# Tuning an antibody against an HMA domain

The surface this antibody covers is a set of strands and the helical segments beside them, with charged and greasy side chains lying close together. It belongs to an HMA domain-containing protein from Xanthomonadales, and the binder is an Fv, a pair of heavy and light variable domains.

Target sequence: MEFRISYSGASPDLAAIESALCSVDPAANVDLHAVSSTLRVAGAFSAAELPALLNQAGLAVDSQNVKQLPSVCCGGCGG

Starting binder: VH: EVQLVQSGAEVKKPGASVKVSCKASGYISPDSSAHWVRQAPGQGLEWMGRILRNERNKNYAQKFQGRVTMTRDTSISTAYMELSRLRSDDTAVYYCARLDLAYWGQGTLVTVSS VL: QSVLTQPPSVSEAPRQRVTISCSGSSSIIAANEVHWYQQLPGKAPKLLIYYDDERPAGVSDRFSGSKSGTSASLAISGLQSEDEADYYCAADMFGLGSAVFGGGTKLTVL

In silico complex, binder last:
Amino acid sequence: MEFRISYSGASPDLAAIESALCSVDPAANVDLHAVSSTLRVAGAFSAAELPALLNQAGLAVDSQNVKQLPSVCCGGCGG
Amino acid sequence: EVQLVQSGAEVKKPGASVKVSCKASGYISPDSSAHWVRQAPGQGLEWMGRILRNERNKNYAQKFQGRVTMTRDTSISTAYMELSRLRSDDTAVYYCARLDLAYWGQGTLVTVSS
Amino acid sequence: QSVLTQPPSVSEAPRQRVTISCSGSSSIIAANEVHWYQQLPGKAPKLLIYYDDERPAGVSDRFSGSKSGTSASLAISGLQSEDEADYYCAADMFGLGSAVFGGGTKLTVL
């Protein structure tokens, strides 16, 4: 599943965030899109659990900051 | 402002390898992702692959699998792309793009000729 | 050849509006982020639109993006001679670790 997390304030600590996410899903991917103040996350997460994991890593967010992107596999997931 | 500076133009013979560097300065996080995109003369943009903060998290376009290696050195905010077993149709400008394809380097011309 | 199809060229008069299309499958266009890039002659691509319809700081509001079903569009209003460039759409498939560019569209302002 793929998510965008909007944040405010100081730039997120990607190392801390990656560590927290990878403790749940070792194959998790995370990246920063600073132009939009957005964290990108891909992995085996629910939208509901992400705020707690991100707060553990020092990123103050709640459920309103999390946007889950659509998952479409009809005709194949591109690759 | 955000600046990405790539290594200089290179001329190579078929069968050689090339390694292009991309150094970030300004407000770009040294931990940001790097994508590599090339453009042959008169042609469009062709995505080659990406490397995330954790350099184990890298993906290559199928066309370049087995010939491309992407690495990074976060201590100097630099990403690298190496393309091996060069042939004449690898002649192109090679761009790095960081922060999720948001900021682009000036490009590096690689010419492959015998 | 590209999985994202753009018209090879479009043209329109100064101060008018033009749209550039980008067509693909729903698994590429609908399921993923679409970005747009401007490439001036001899220059690197520059981000114009990200996440389907958002503009970076410093990009004129004459540029706008939209997406519907299997198609994305870039609109440019109030055309100026400096808008003459190549324009590329891209699908950013972050979760699949992939991206793809459209074939590009050459804009001429007549």

Heavy-chain residues carry the prefix H:, light-chain residues carry L:, and target residues have no prefix. Numbering runs sequentially along each chain. Every round makes substitutions in the current lead, the best design so far.

All structures and binding effects here are computed, and none has been tested experimentally.

## Round 1

By the model's reckoning, the H:p.Arg50Tyr/L:p.Tyr50Trp variant is a weaker binder than the current lead. In CDR-H2, tyrosine only grazes Asn29, as arginine did. At the light-chain framework position, tryptophan covers the same His33, Val35 and Ser36 as tyrosine. Elsewhere, H:Leu52 slips off Asp31 and H:Leu99 off Ala34, so the new rings may disturb the fit without adding anything.

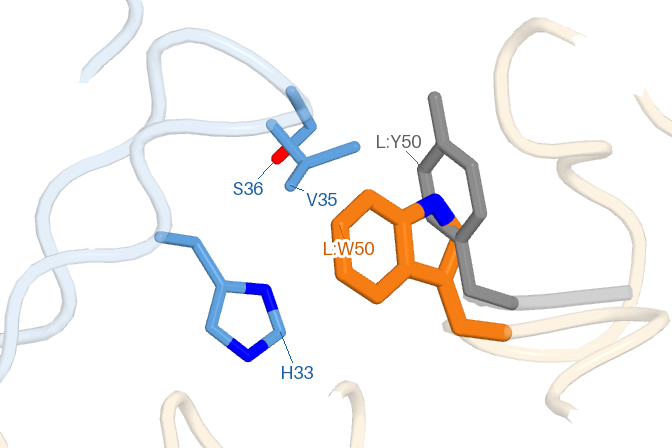
L:p.Tyr50Trp beside His33, Val35 and Ser36, with the old side chain gray, the new one orange and target residues blue. The close-ups each come from a single predicted structure, whose polar contacts are dashed; the text counts only contacts that most of the models share.

## Round 2

Given H:p.Arg50Gln/L:p.Tyr50Lys, the model expects diminished binding. H:Gln50 has no stable contact, while L:Lys50 gives up the tyrosine's packing and just brushes Ser36. A flexible, charged chain is plausibly a poor cover for Val35 and its neighbors, though either substitution could be responsible. The starting design remains the lead.

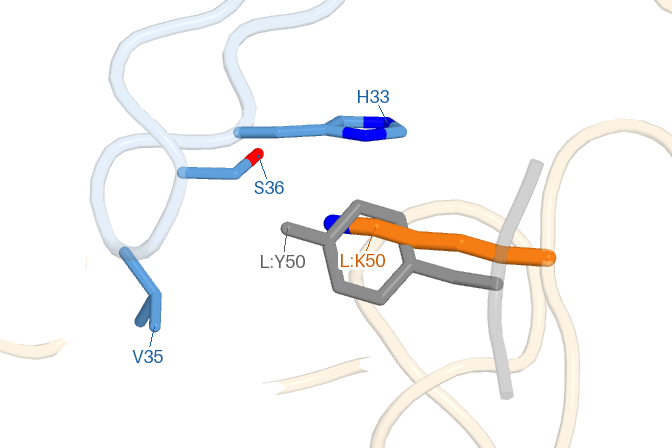
L:p.Tyr50Lys with His33, Val35 and Ser36.

## Round 3

L:p.Ala31Lys/L:p.Tyr51His is predicted to leave the binder about as potent as before. Lysine in CDR-L1 extends the alanine's contact with Val72 to Pro70. Histidine in CDR-L2 stays against Arg4 but loses His33 and Thr38, while L:Glu33 picks up a salt bridge to Arg40. Gains and losses may cancel, and neither substitution is kept.

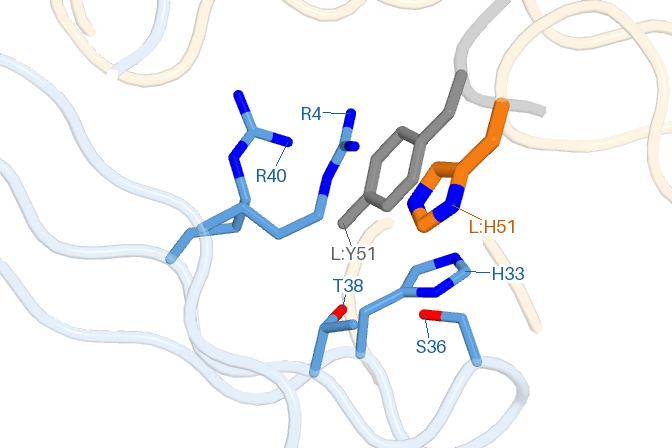
L:p.Tyr51His with Arg4, His33 and Thr38.

## Round 4

For H:p.Asp100Thr/L:p.Leu96Pro, the model expects binding to fall. Threonine in CDR-H3 still rests on His33, but sheds both the aspartate's salt bridge to Arg40 and its unfavorable closeness to Asp31. Neither residue at L:96 makes steady contact. Proline could distort CDR-L3, which would fit nearby L:Phe94 losing Glu2, but the two effects cannot be separated.

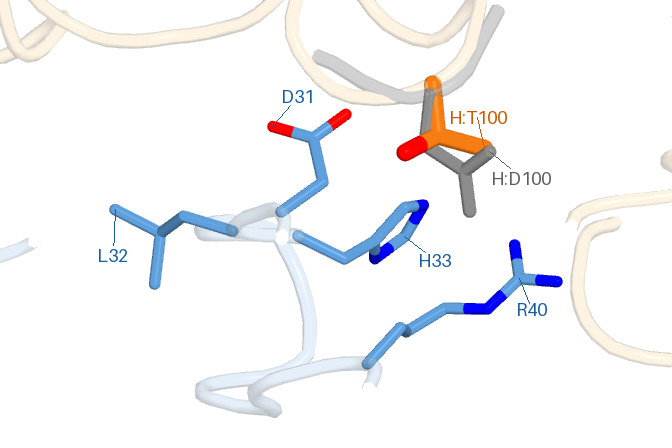
H:p.Asp100Thr with Asp31, His33 and Arg40.

## Round 5

The H:p.Asp31Glu/L:p.Tyr51Trp pair is roughly neutral for predicted affinity. In CDR-H1, glutamate gives up packing on Leu14 and approaches the like-charged Asp13. Tryptophan keeps the tyrosine's contacts with Arg4, His33 and Thr38 and adds Ser36. There seems to be room for a larger ring, but the lead stays unchanged.

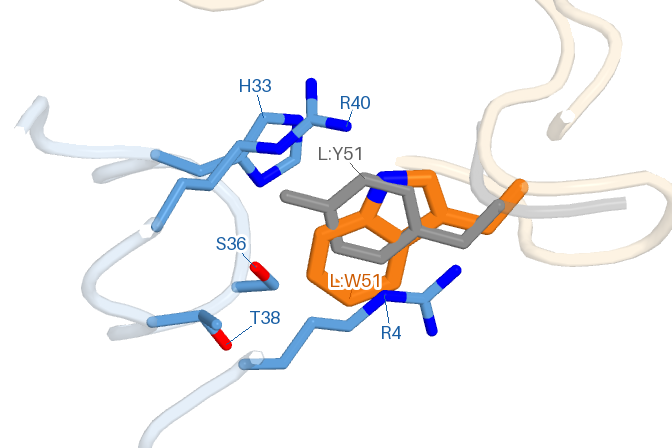
L:p.Tyr51Trp with Arg4, His33, Ser36 and Thr38.

## Round 6

In the model, the H:p.Arg53His/L:p.Leu96Ser form performs on a par with the current lead. Histidine in CDR-H2 stays on Leu14, leaves Ala15 and replaces the salt bridge to Glu18 with a hydrogen bond. H:Asn54 and H:Asn57 also bond to Glu18, perhaps making up for the missing charge. L:Ser96 merely skims Gly79, and the pair is set aside.

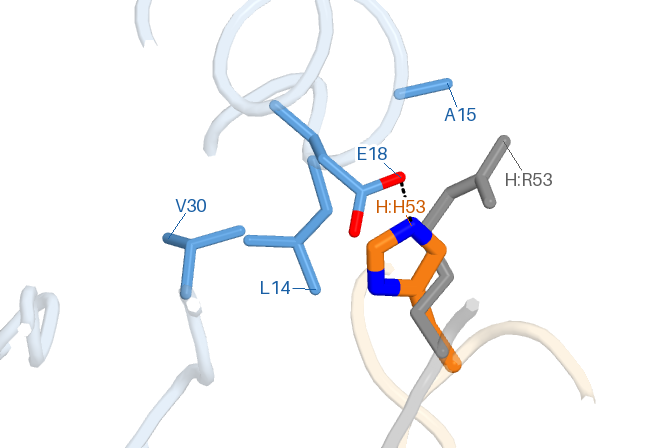
H:p.Arg53His with Leu14, Ala15 and Glu18.

## Round 7

As the model sees it, the H:p.Leu99Asp/L:p.Asp92Leu variant binds more strongly than the current lead. The direct contacts do little to explain this. In CDR-H3, aspartate trades the leucine's packing on Ala34 for glancing contact with Leu32, His33 and Ala34. In CDR-L3, leucine abandons a salt bridge to Arg40, and L:Glu33 forms one instead. Removing a carboxylate from an acid-rich area may help. Both substitutions are carried forward.

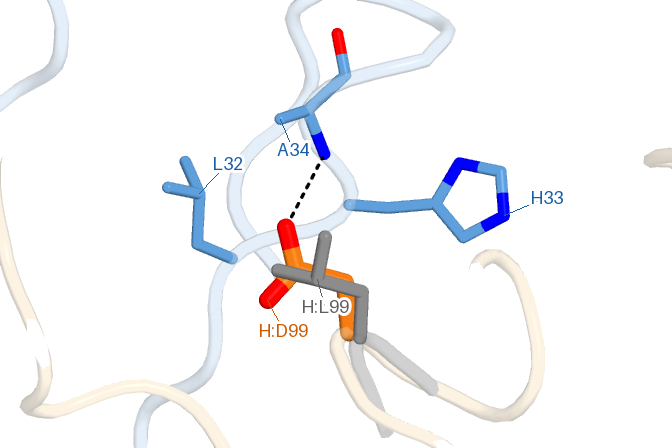
H:p.Leu99Asp with Leu32, His33 and Ala34.

## Round 8

With H:p.Arg53Gly/H:p.Asp99Gln, expected binding is essentially unaltered. Glycine forfeits the arginine's packing on Ala15 and its salt bridge to Glu18. Glutamine reaches farther than aspartate, lying against Leu32 and hydrogen bonding to the Ala34 backbone. That may offset the loss, or the bridge may matter little. The lead does not change.

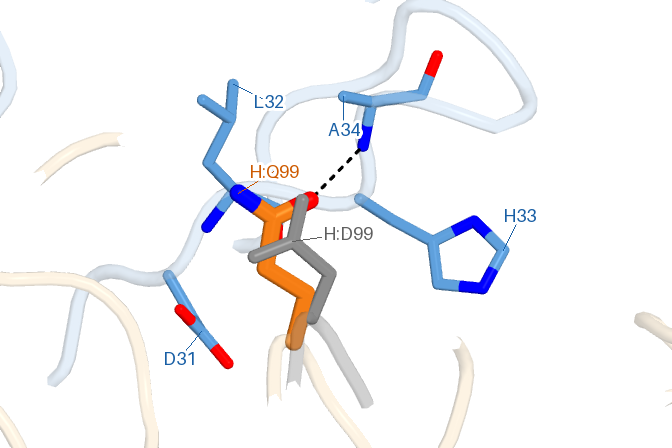
H:p.Asp99Gln with Leu32, His33 and Ala34.

## Round 9

H:p.Leu52Asp/L:p.Ala31Met renders the binder far less potent in the prediction. Methionine spreads from Val72 onto Pro70 and Ser71, but aspartate loses the leucine's packing against Asn29 and Asp31, and H:Asn57 drops its hydrogen bond to Asn29. Putting an acid where leucine lay against the target's Asp31 is the likelier problem, even though H:Arg50 now pairs with that residue.

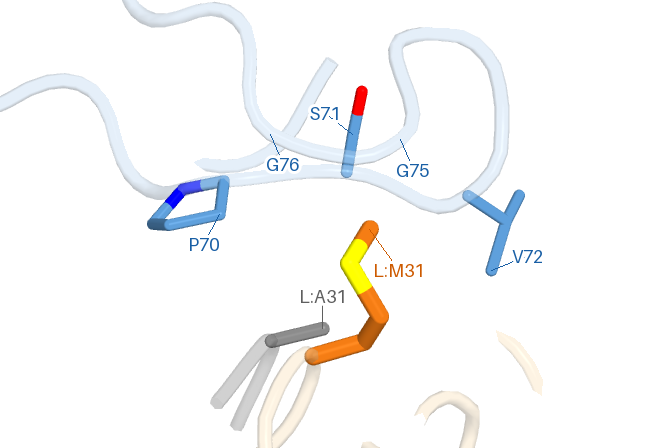
L:p.Ala31Met with Pro70, Ser71 and Val72.

## Round 10

For H:p.Ser33Leu/L:p.Tyr51Asn, the model expects binding to drop sharply. It cannot place this variant reliably, so only the old contacts offer clues. H:Ser33 in CDR-H1 hydrogen bonds to Asp31, which a leucine side chain cannot do. L:Tyr51 covers Arg4, His33 and Ser36 and bonds to Thr38, a wide span for asparagine. Either loss could be costly.

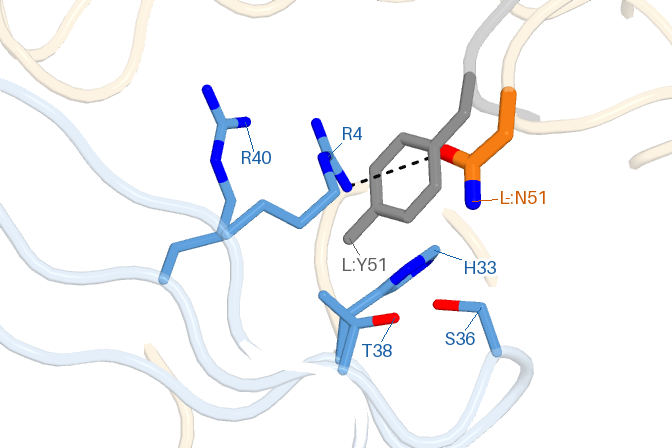
L:p.Tyr51Asn with Arg4, His33, Ser36 and Thr38.

## Round 11

The H:p.Asp99Ile/L:p.Glu33Gln pair greatly reduces predicted affinity. Isoleucine settles against His33, which aspartate only grazed. In CDR-L1, glutamine keeps the glutamate's shape but not its charge, and the salt bridges to Arg4 and Arg40 disappear. Leaving those arginines without their partner is a plausible cause, though isoleucine may contribute.

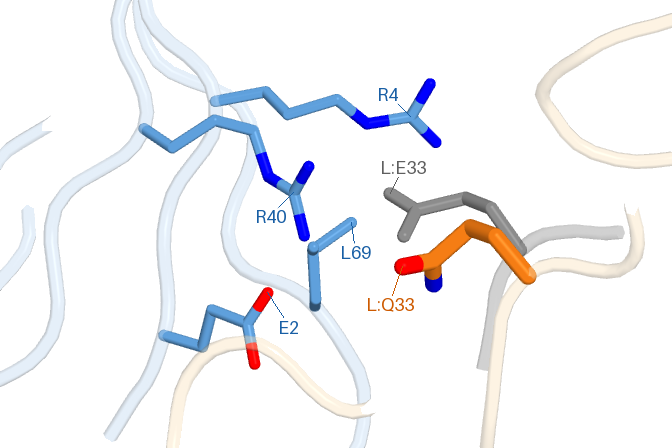
L:p.Glu33Gln with Arg4, Arg40 and Leu69.

## Round 12

The L:p.Tyr51Thr/L:p.Phe94His form is predicted to perform worse than the current lead. Threonine holds none of the tyrosine's contacts. L:Phe94 in CDR-L3 lies across Glu2, Asn29 to Asp31 and Arg40 to Ala42, whereas the more polar histidine leaves that patch for Val72. Both substitutions remove broad aromatic packing, which probably accounts for the decline.

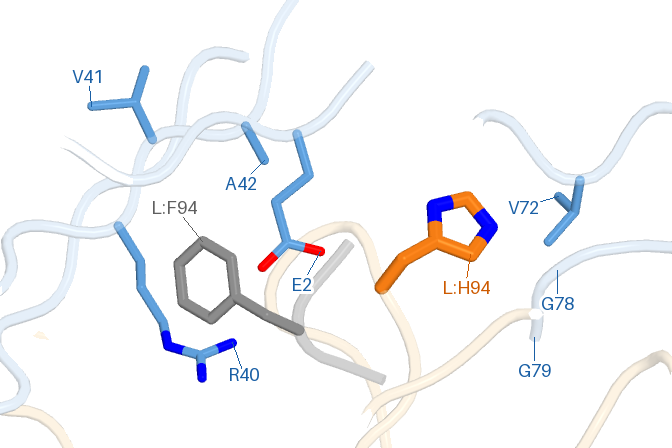
L:p.Phe94His with Glu2, Arg40, Ala42 and Val72.

## Round 13

By the model's estimate, the H:p.Asp31Tyr/L:p.Glu33Gln variant is a weaker binder than the current lead. Tyrosine has only a faint contact with Leu14, where aspartate packed. Glutamine again loses the bridges to Arg4 and Arg40, despite H:Asp99 gaining a hydrogen bond to the Val35 backbone. A second decline with a different partner strengthens the case for negative charge at L:33.

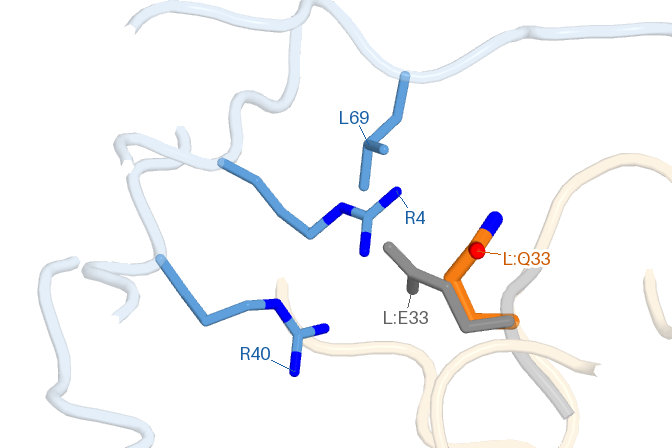
L:p.Glu33Gln with Arg4, Arg40 and Leu69.

## Round 14

Given H:p.Leu52Phe/H:p.Asn57Gly, the model anticipates poorer binding. Phenylalanine touches Asn29 and Asp31 just as leucine does, while glycine removes the hydrogen bond to Asn29 and may loosen CDR-H2. Across the interface, L:Tyr51 loses Ser36 and Thr38, suggesting that the whole binder shifts a little. The round 7 design stays in front.

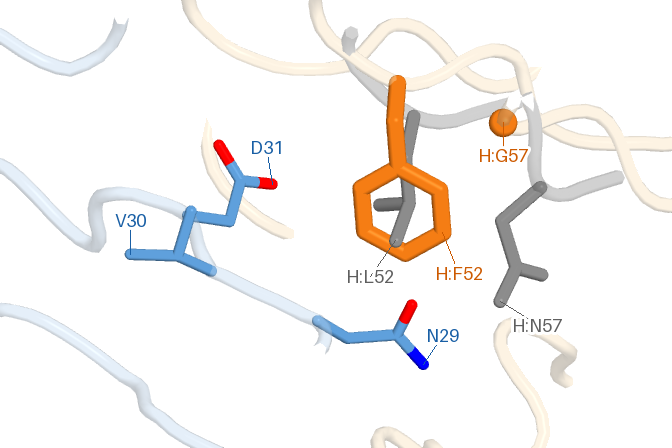
H:p.Leu52Phe/H:p.Asn57Gly with Asn29, Val30 and Asp31.

## Round 15

H:p.Ser32Asn/L:p.Gly95Ser makes the binder more potent, according to the model. In CDR-H1, serine hardly reaches the target, but the longer asparagine packs against Leu32 and hydrogen bonds to its backbone. In CDR-L3, the new serine keeps the glycine's backbone bond to Glu2 and adds a side-chain bond and packing. H:Asp99 also engages His33, Ala34 and the Val35 backbone. Both substitutions plausibly help by supplying small polar groups, and both join the lead.

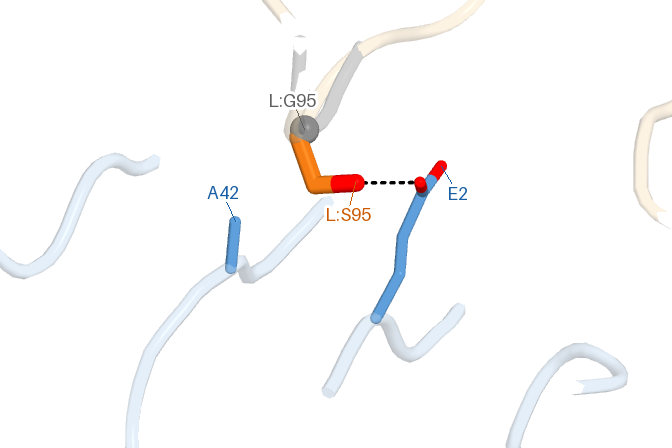
L:p.Gly95Ser with Glu2 and Ala42.

## Round 16

For H:p.Asp100His/L:p.Ala30Gln, the model expects binding to hold. Histidine gives up the salt bridge to Arg40, but keeps packing on His33 and adds a hydrogen bond to it. Glutamine in CDR-L1 only brushes Pro70, as alanine did. This particular bridge looks replaceable, although the pair is not kept.

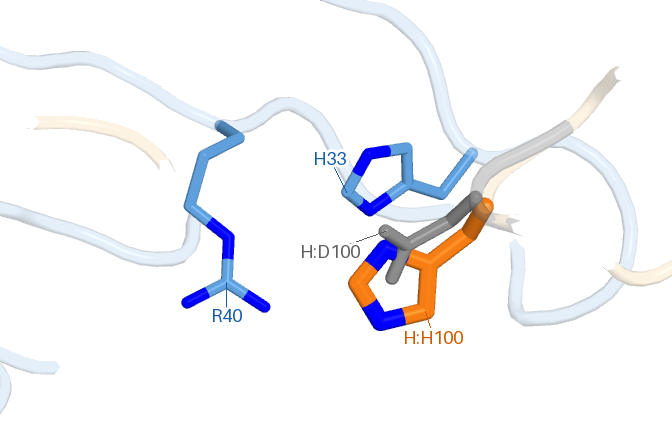
H:p.Asp100His with His33 and Arg40.

## Round 17

The L:p.Glu33Asp/L:p.Phe94Tyr pair sharply lowers predicted affinity, conservative as both changes look. The shorter aspartate still pairs with Arg4 but loses Arg40 and Leu69. Tyrosine leaves most of the phenylalanine's patch and rests on Arg40 and Leu69, while heavy-chain contacts with Leu14, Leu32 and Ala34 also go. The added hydroxyl may not fit, the acid may be too short, or both.

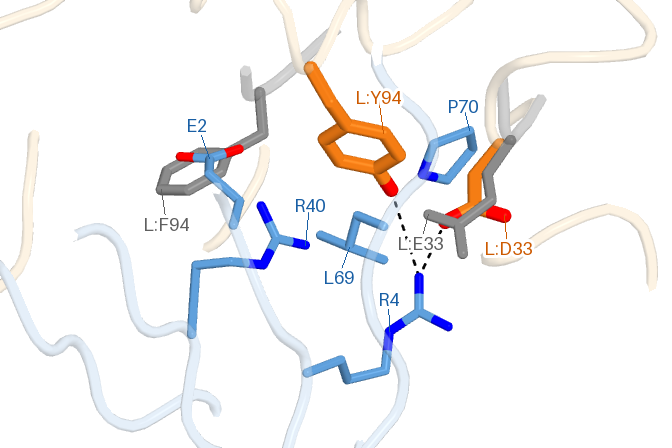
L:p.Glu33Asp/L:p.Phe94Tyr with Glu2, Arg4, Arg40 and Leu69, showing the old binder laid onto the new pose.

## Round 18

The H:p.Asp100Asn/L:p.Val34Ile form outperforms the current lead in the model. Asparagine stays on His33 and drops the salt bridge to Arg40, while neither residue at L:34 steadily touches the target. No new contact explains the gain. A neutral amide may sit more comfortably near the target's Asp31, or isoleucine may firm up the antibody internally. Both are kept.

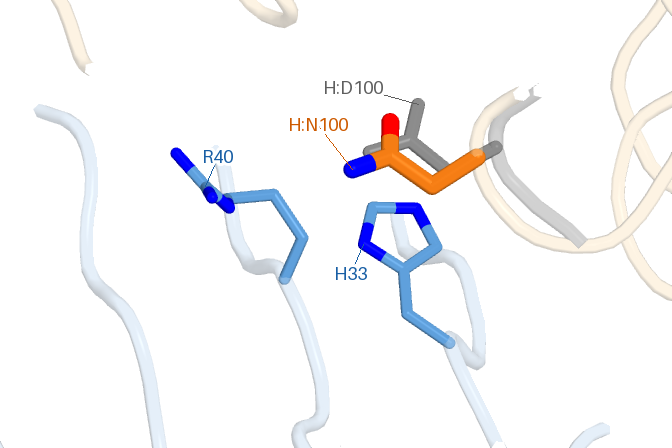
H:p.Asp100Asn with His33 and Arg40.

## The final design

The round 18 design is the best overall, with a confidently modeled interface and far better predicted binding than the start. It carries H:p.Ser32Asn/H:p.Leu99Asp/H:p.Asp100Asn and L:p.Val34Ile/L:p.Asp92Leu/L:p.Gly95Ser.

Final binder: VH: EVQLVQSGAEVKKPGASVKVSCKASGYISPDNSAHWVRQAPGQGLEWMGRILRNERNKNYAQKFQGRVTMTRDTSISTAYMELSRLRSDDTAVYYCARDNLAYWGQGTLVTVSS VL: QSVLTQPPSVSEAPRQRVTISCSGSSSIIAANEIHWYQQLPGKAPKLLIYYDDERPAGVSDRFSGSKSGTSASLAISGLQSEDEADYYCAALMFSLGSAVFGGGTKLTVL

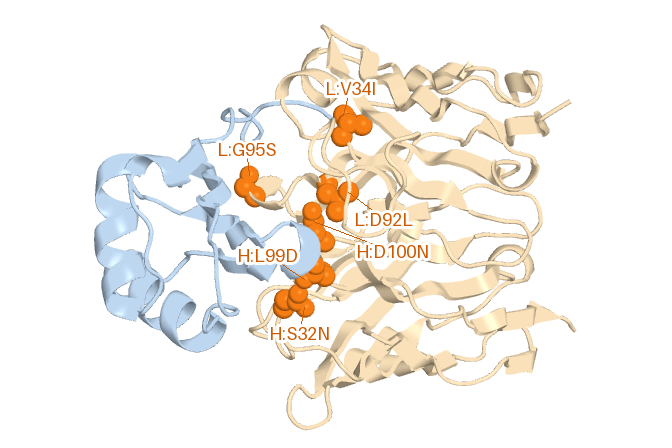
The final complex, with the target pale blue, the binder pale orange and side chains that differ from the start as orange spheres.

## What this target wants

Every substitution comes paired with another, so preferences at single positions are inferences.

On the light chain, the predictions favor phenylalanine at L:94, lying across the strands, and glutamate at L:33, with the charge and reach to engage both Arg4 and Arg40. L:51 appears to need a ring against Arg4, with tyrosine, tryptophan and histidine all tolerated. Tyrosine suits L:50 beside Ser36, and serine at L:95 offers hydrogen bonds to Glu2.

On the heavy chain, they favor compact polar residues along the stretch from Asp31 to Val35: H:Ser33 for Asp31, H:Asn32 and H:Asp99 for the target's backbone, and H:Asn100 against His33. H:Leu52 and H:Asn57 are worth keeping beside Asn29. The salt bridges from H:53, H:100 and L:92 seem dispensable.

The predictions argue against neutralizing or shortening L:Glu33, putting a more polar ring at L:94, removing the ring at L:51, or placing an acid at H:52. Extra contact around Pro70 and Val72 comes with no predicted gain, so the strands and the neighboring backbone look like the better places to build a grip.